Designing a minibinder against a YkgJ family cysteine cluster protein

Target sequence: MEVVLDCLKIKCHKCCEETEMQLSKSDIKRIEKLGYKADEFSEVKDGVRVLKNVDGKCFFLKDGKCSIYESRPFGCRLYPVVWDVERKRAVVHDFCPLASSVSKITLKKVERALKKHILSIFDEL

Starting binder sequence: GEEQIREFRRYRRRFRELQPLSKKERIRELRKLSKRVRRLMREVRREMRREGGRDPDKMMLLKDLRDLMMKINFQLMPGMLKTDRPDNQ

A model of the two together, with the target as the first chain:
């Protein structure tokens, strides 16, 4: 499941700048199958494993695009849809230049999966 | 038990008390609080494993602790955790 946007067509990589995307164990295993070690691309901050940045950019951002696009963390697949902790619902993060193209139908389709993913990360702390 | 519930309520109150602080001070104090909440979560989980894993009060406490951790993490490292409030104040 993913939110499909034309980021590559507009050569946008804002979601990969200064990101601290939370990673599930499933995300870690999927990326390790590509030949990476977990501590190479991620670190534990305040009990949660998150993507590393190199010079303010995601470890996997190379030449303006994600070098592991087909194996992206689940949160990156759903971005710009993110979880609002106060409202307990999925919302669109307006930092993304393509945020206005995300429909309410798309939000509803991904909301249950996003909630399940986020809860799994915090249930294992 | 009851001691852990009181401890959770104290951490929840502390989280609320930290909100008016400057961003720099709030982040510093939230990191300290995060460590305490995580320690309590591990403690409760360890006790549940020893006791067979089905204590409803401990399950509810873990859910409450998880919800508090998500609120703390939102302010420390938003990633997938956001609100739609503007930053221009």
């Amino acid at each position: 499941m993913e939110v499909v946007l034309d980021c590559l067509k507009i050569k946008c990589h804002k979601c990969c700048e200064e990101t601290e995307m939370q990673l599930s164990k499933s995300d870690i295993k999927r990326i390790e199958k590509l030949g990476y070690k977990a501590d190479e691309f991620s670190e534990v901050k305040d009990g949660v494993r998150v993507l590393k940045n190199v010079d303010g950019k995601c470890f996997f951002l190379k030449d303006g695009k994600c070098s592991i696009y087909e194996s992206r963390p689940f949160g990156c697949r759903l971005y710009p849809v993110v979880w609002d902790v106060e409202r307990k619902r999925a919302v669109v993060h307006d930092f993304c230049p393509l945020a206005s193209s995300v429909s309410k139908i798309t939000l509803k389709k991904v909301e249950r999966a996003l909630k399940k993913h986020i809860l799994s990360i915090f249930d294992e702390l | 038990g009851e001691e852990q519930i009181r401890e959770f309520r104290r951490y929840r109150r502390r989280f609320r008390e930290l909100q008016p602080l400057s961003k720099k001070e709030r982040i510093r104090e939230l990191r300290k609080l995060s460590k305490r909440v995580r320690r309590l979560m591990r403690e409760v989980r360890r006790e549940m494993r020893r006791e067979g894993g089905r204590d409803p009060d401990k399950m509810m406490l873990l859910k409450d602790l998880r919800d508090l951790m998500m609120k703390i993490n939102f302010q420390l490292m938003p990633g997938m955790l956001k609100t739609d409030r503007p930053d221009n104040q």

All structures and binding effects here are model predictions, and experiments might show something different.

Step 1. When M77H+K82M was modeled, the complex was greatly stabilized. Both swaps sat in the binder's C-terminal loop. H77 kept methionine's packing against target E20 and K45 and added hydrogen bonds to E20 and D46. M82 exchanged contact with target H93 for V91, and added a backbone hydrogen bond with V85 to the one with W83. A polar ring plausibly suited the acidic patch, and an uncharged chain the valines, though neither swap was tested alone. This design became the parent.

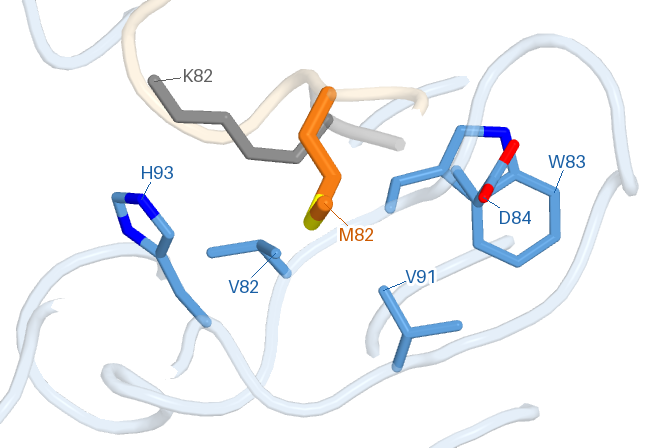
K82M beside target V82, W83, V91 and H93, with the old side chain gray, the new one orange and target residues blue. These views use one predicted model apiece and draw its polar contacts as dashes; the text goes by what most predictions agree on, which may be fewer bonds.

Step 2. Y11F+V44I+N73H likely left complex formation about where it was. Binder positions 11 and 44, in the first and second helices, had no steady target contact before or after. In the third helix, N73 had touched only target F122, whereas histidine also reached Q22 and V48. The wider contact brought no net gain, and the parent stayed.

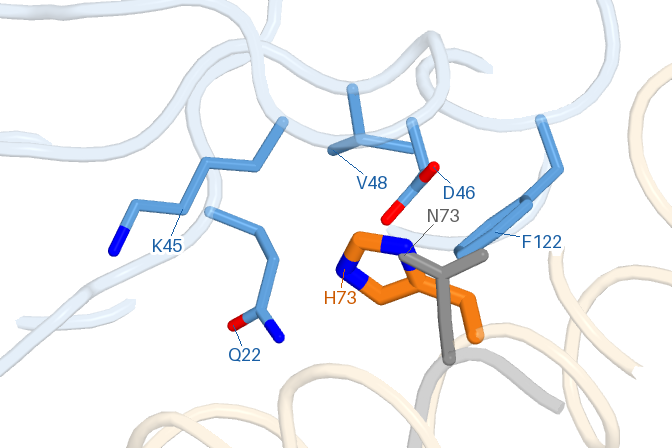
N73H near target Q22, V48 and F122.

Step 3. For the R31F+T83D variant, predicted binding was weaker than the parent's. F31, in the second helix, still lay against target D46 but could not form arginine's salt bridge. In the loop, D83 gave up threonine's hydrogen bond to target D84 and put a negative charge beside E86. Both changes looked ill suited to acidic surroundings, and neither was kept.

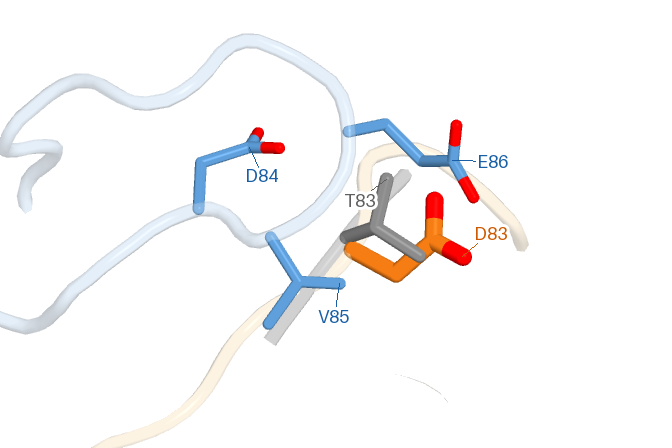
T83D beside target D84, V85 and E86.

Step 4. The binder bearing R31Q+L76N was predicted to hold the target less well than the parent. Q31 only grazed target D46, losing the salt bridge, while N76, at the end of the third helix, replaced leucine's packing on D46 with a hydrogen bond. Binder S34 also bonded to D46, but these neutral partners apparently did not make up for what was lost.

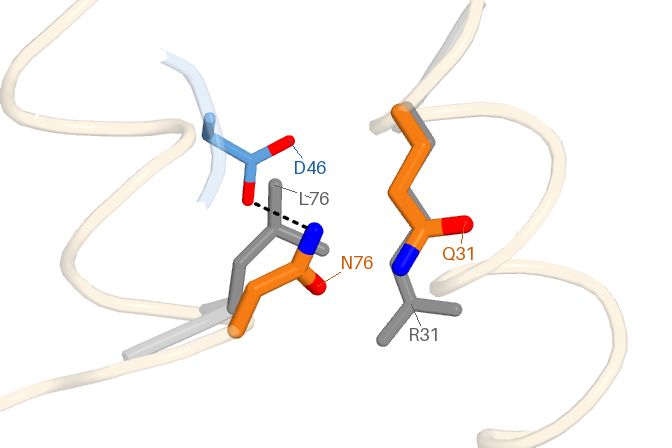
R31Q and L76N around target D46.

Step 5. In the calculations, R66Q+M70V+L76N weakened binding sharply. Binder R66 had lain across target L119 and F122 and formed a salt bridge with D123; glutamine retained only D123, through packing and a hydrogen bond. V70 touched target V85 and F122 but fell short of I118 and L119, and N76 again hydrogen-bonded to D46. The shorter side chains probably left the target's hydrophobic helix face poorly covered.

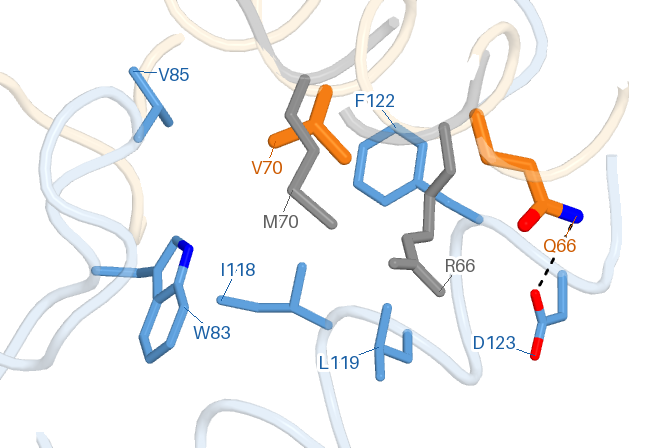
R66Q and M70V facing target I118, L119, F122 and D123.

Step 6. With N73F+M82L, recognition of the target was expected to continue about unaltered. F73 extended beyond target F122 to Q22, D46 and V48. L82 moved from target V82 and V91 to W83, V85, I118 and F122, losing the backbone hydrogen bonds, and binder R31 lost its salt bridge. New hydrophobic packing may have offset those losses. The parent from step 1 remained.

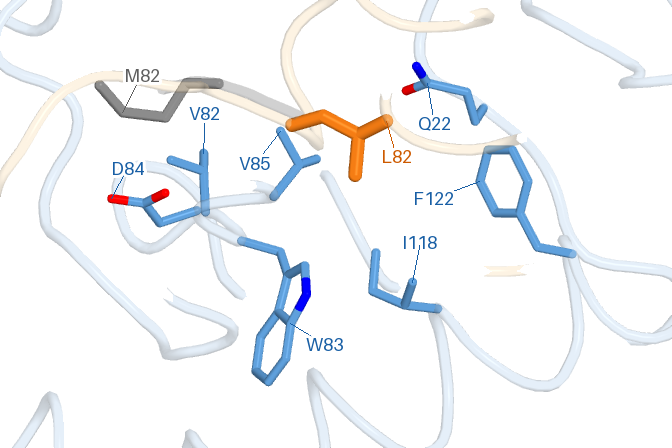
M82L among target V82, W83, V85, I118 and F122.

Step 7. When Q4N+N73H+T83G was modeled, the complex became much more stable. Position 4, in the binder's first helix, stayed off the interface. H73 added target V48 to the F122 contact, while G83 shed threonine's hydrogen bond and packing, only brushing target D84, V85 and E86. Since N73H had brought no net gain in step 2, glycine may have helped by letting the loop settle, but the contacts did not establish this. All three swaps passed into the new parent.

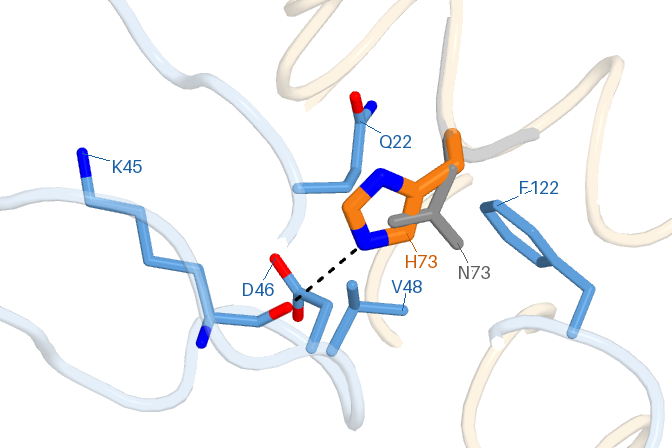
N73H next to target V48 and F122.

Step 8. R38K+L81Q+M82H likely disfavored complex formation strongly. K38, in the second helix, lost arginine's hydrogen bond to the target's D46 backbone. Binder L81 had nestled among target W83, V85, I118 and F122, but glutamine made only glancing contacts. H82 held no steady contact, forfeiting the backbone bonds to target W83 and V85, and the binder shifted. Polar side chains seemed a poor match for this largely hydrophobic surface.

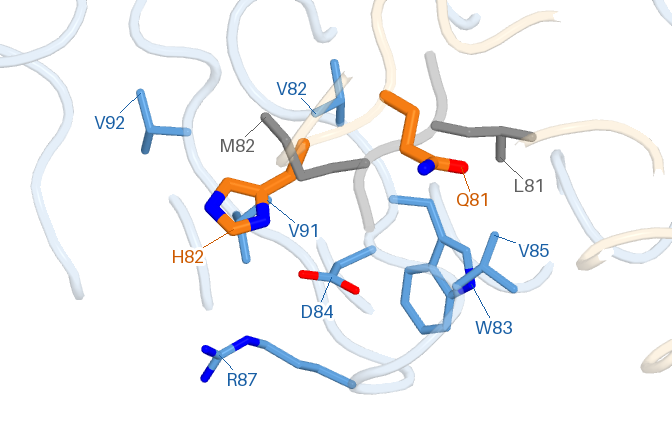
L81Q and M82H near target V82, W83, V85 and V91.

Step 9. The R12E+S22R+V44I variant had weaker predicted binding than the parent. These binder positions, in the first helix, the following loop and the second helix, had no steady target contact in either form. Even so, the binder shifted, and its M70 and K71 lost their packing on target V85 and E86, respectively. Any effect was presumably indirect, and the swaps were dropped.

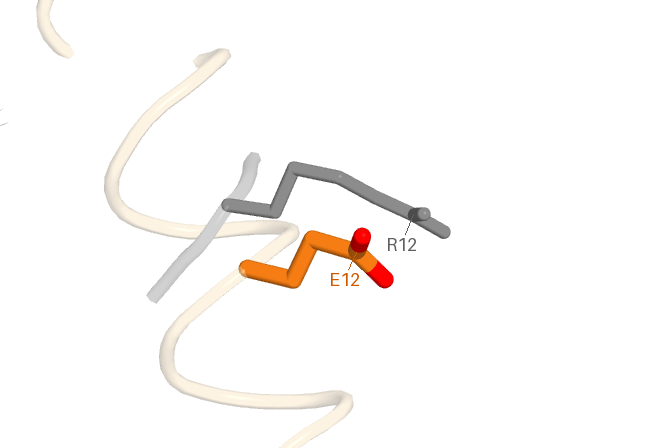
R12E, with no target residue close enough to draw.

Step 10. The binder carrying L76F+M80T was computed to grip the target less tightly than the parent. F76 lay against target D46 much as leucine had. In the loop, T80 preserved the backbone bonds to target Q22 and W83 and still touched M21 and I118, but no longer reached G75, L114 or H117. A short, branched side chain probably underfilled the pocket that methionine had occupied.

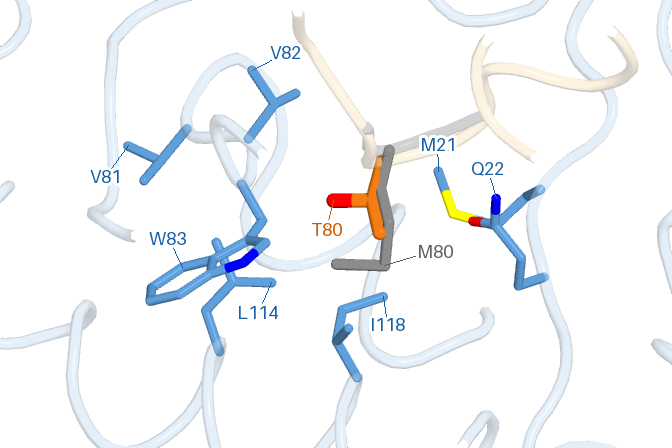
M80T among target M21, W83, L114 and I118.

Step 11. H73N+M82K+G83T was predicted to weaken binding greatly. These swaps restored three starting residues. N73 lost target V48, and K82 kept its backbone bonds but lost V91 and H93. T83, like glycine, hardly engaged target D84, V85 or E86. The result supported the parent's residues as a set, without showing which mattered most.

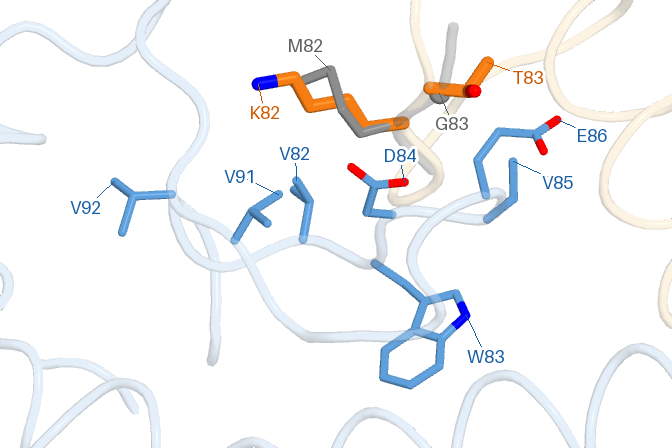
M82K and G83T along target V82, W83, V85, E86 and V91.

Step 12. With R45H+M80L+L81Y, modeled recognition of the target deteriorated badly. H45, in the second helix, kept a hydrogen bond to the target's D123 backbone but lost the one to L125. L80 left methionine's pocket and backbone bonds behind to touch target Y79, while Y81 lay against Q22 instead of the W83 and F122 cluster. Hydrophobicity alone appeared insufficient here; side-chain shape probably mattered too.

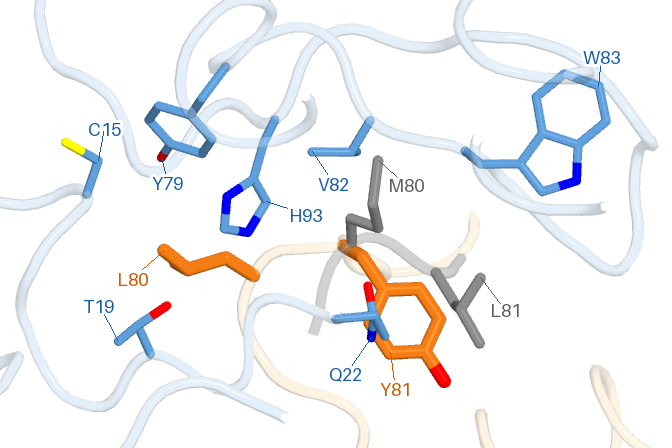
M80L and L81Y near target Q22, Y79 and W83, with the old binder laid onto the new pose.

Step 13. When H77F+G79Y+L81G was modeled, the complex was heavily destabilized. F77 still rested on target E20 and K45, but its ring could not supply histidine's hydrogen bonds. Y79 found packing on target V82, D84 and V91 that glycine had lacked, whereas G81 had only a backbone bond to Q22. The binder shifted, and the tyrosine apparently could not compensate for the missing leucine and polar contacts.

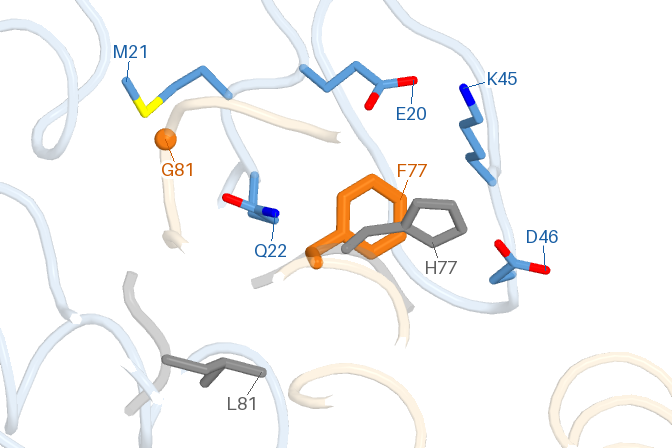
H77F and L81G near target E20, Q22, K45 and D46, with the old binder laid onto the new pose.

Step 14. R12E+M60R likely disfavored complex formation. Neither binder position, in the first and third helices, contacted the target steadily before or after. Elsewhere, binder K71 lost its salt bridge to target E86, and M70 lost V85. R12E was shared with step 9, which made it a suspect, but it was never tested alone and the contacts gave no direct explanation.

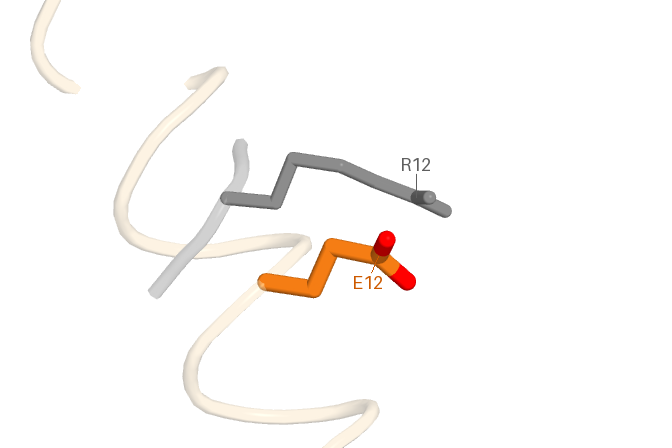
R12E, with no target residue within drawing range.

Step 15. For the K63E+H73L variant, computed binding fell far below the parent's. E63, in the third helix, removed a positive charge near target K88 but formed no steady contact. L73 kept target F122 and lost V48, and binder H77 lost its hydrogen bond to E20. Any relief of repulsion was apparently outweighed, perhaps because histidine had helped position the neighboring loop.

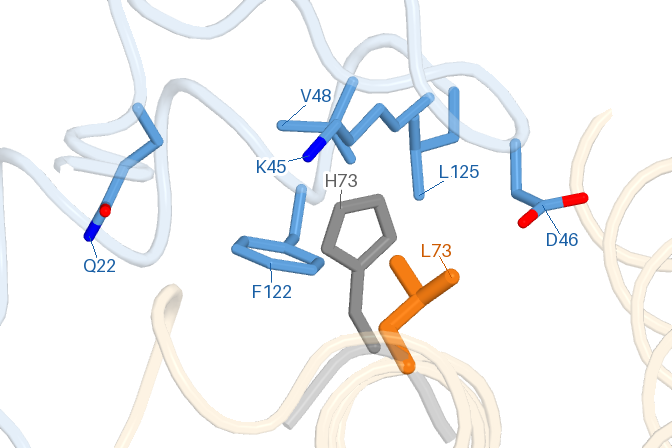
H73L near target V48 and F122.

Step 16. The binder bearing M70V+H73V was predicted to hold the target far less well than the parent. As in step 5, V70 missed target I118 and L119. V73 touched V48 and F122 as histidine had, yet the binder shifted and its D67 lost a salt bridge to target K88. Methionine's reach may have been the missing element, though valine's poor helix propensity could have counted at both positions.

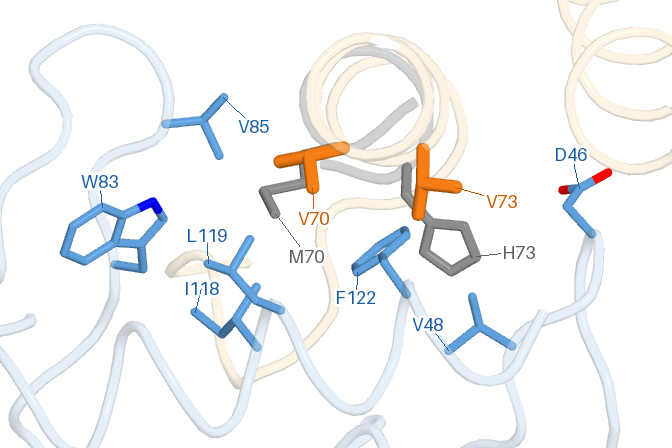
M70V and H73V facing target V48, V85, I118, L119 and F122.

Step 17. In the calculations, R38S+M82N weakened binding markedly. S38 was too short to reach target D46 and G47, and merely brushed L125. N82 lost methionine's packing on target V82, V91 and H93, along with the backbone bonds to W83 and V85. As in step 8, the two positions changed together, so their costs could not be separated.

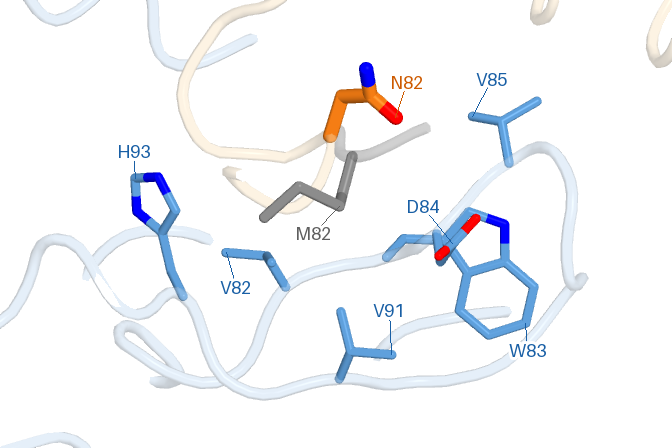
M82N beside target V82, W83, V85, V91 and H93.

The best design was the parent from step 7, carrying Q4N+N73H+M77H+K82M+T83G. It was predicted to bind far better than the start, with a confidently modeled interface.

Final binder sequence: GEENIREFRRYRRRFRELQPLSKKERIRELRKLSKRVRRLMREVRREMRREGGRDPDKMMLLKDLRDLMMKIHFQLHPGMLMGDRPDNQ

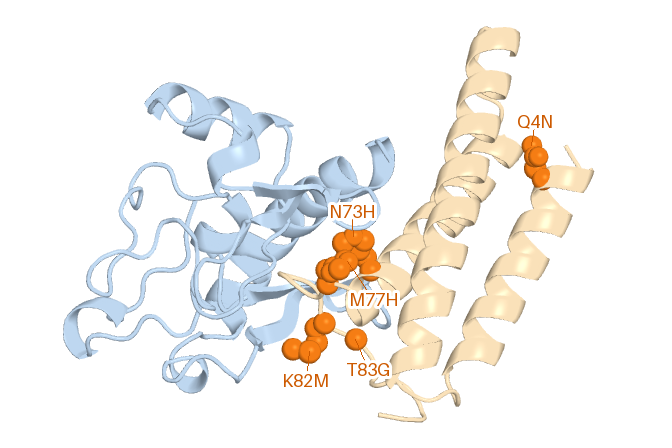
The final complex, with the target pale blue, the binder pale orange and side chains that differ from the start as orange spheres.

Since swaps always came in groups, the preferences at single positions remained inferences. The predictions favored a binder loop paired through its backbone with target Q22, W83 and V85 and anchored by hydrophobic side chains: M80 reaching toward target L114 and I118, L81 against W83 and F122, and M82 over V82 and V91. Leucine was tolerated at 82 in one combination. H77 supplied hydrogen bonds to target E20 and D46, and glycine at 83 accompanied the best result.

On the binder's helices, the predictions favored a long hydrophobic side chain at 70 for target I118, L119 and F122, a ring such as histidine at 73 for V48 and F122, and leucine at 76 against D46. Arginines at 31 and 38 engaged target D46, and those at 45 and 66 held the end of the target chain around D123.

They argued against replacing those arginines, shortening or reshaping the hydrophobic anchors, putting polar side chains at binder positions 81 and 82, or placing an acid at 83 beside target E86. Even charge changes away from the interface came with weaker predicted binding.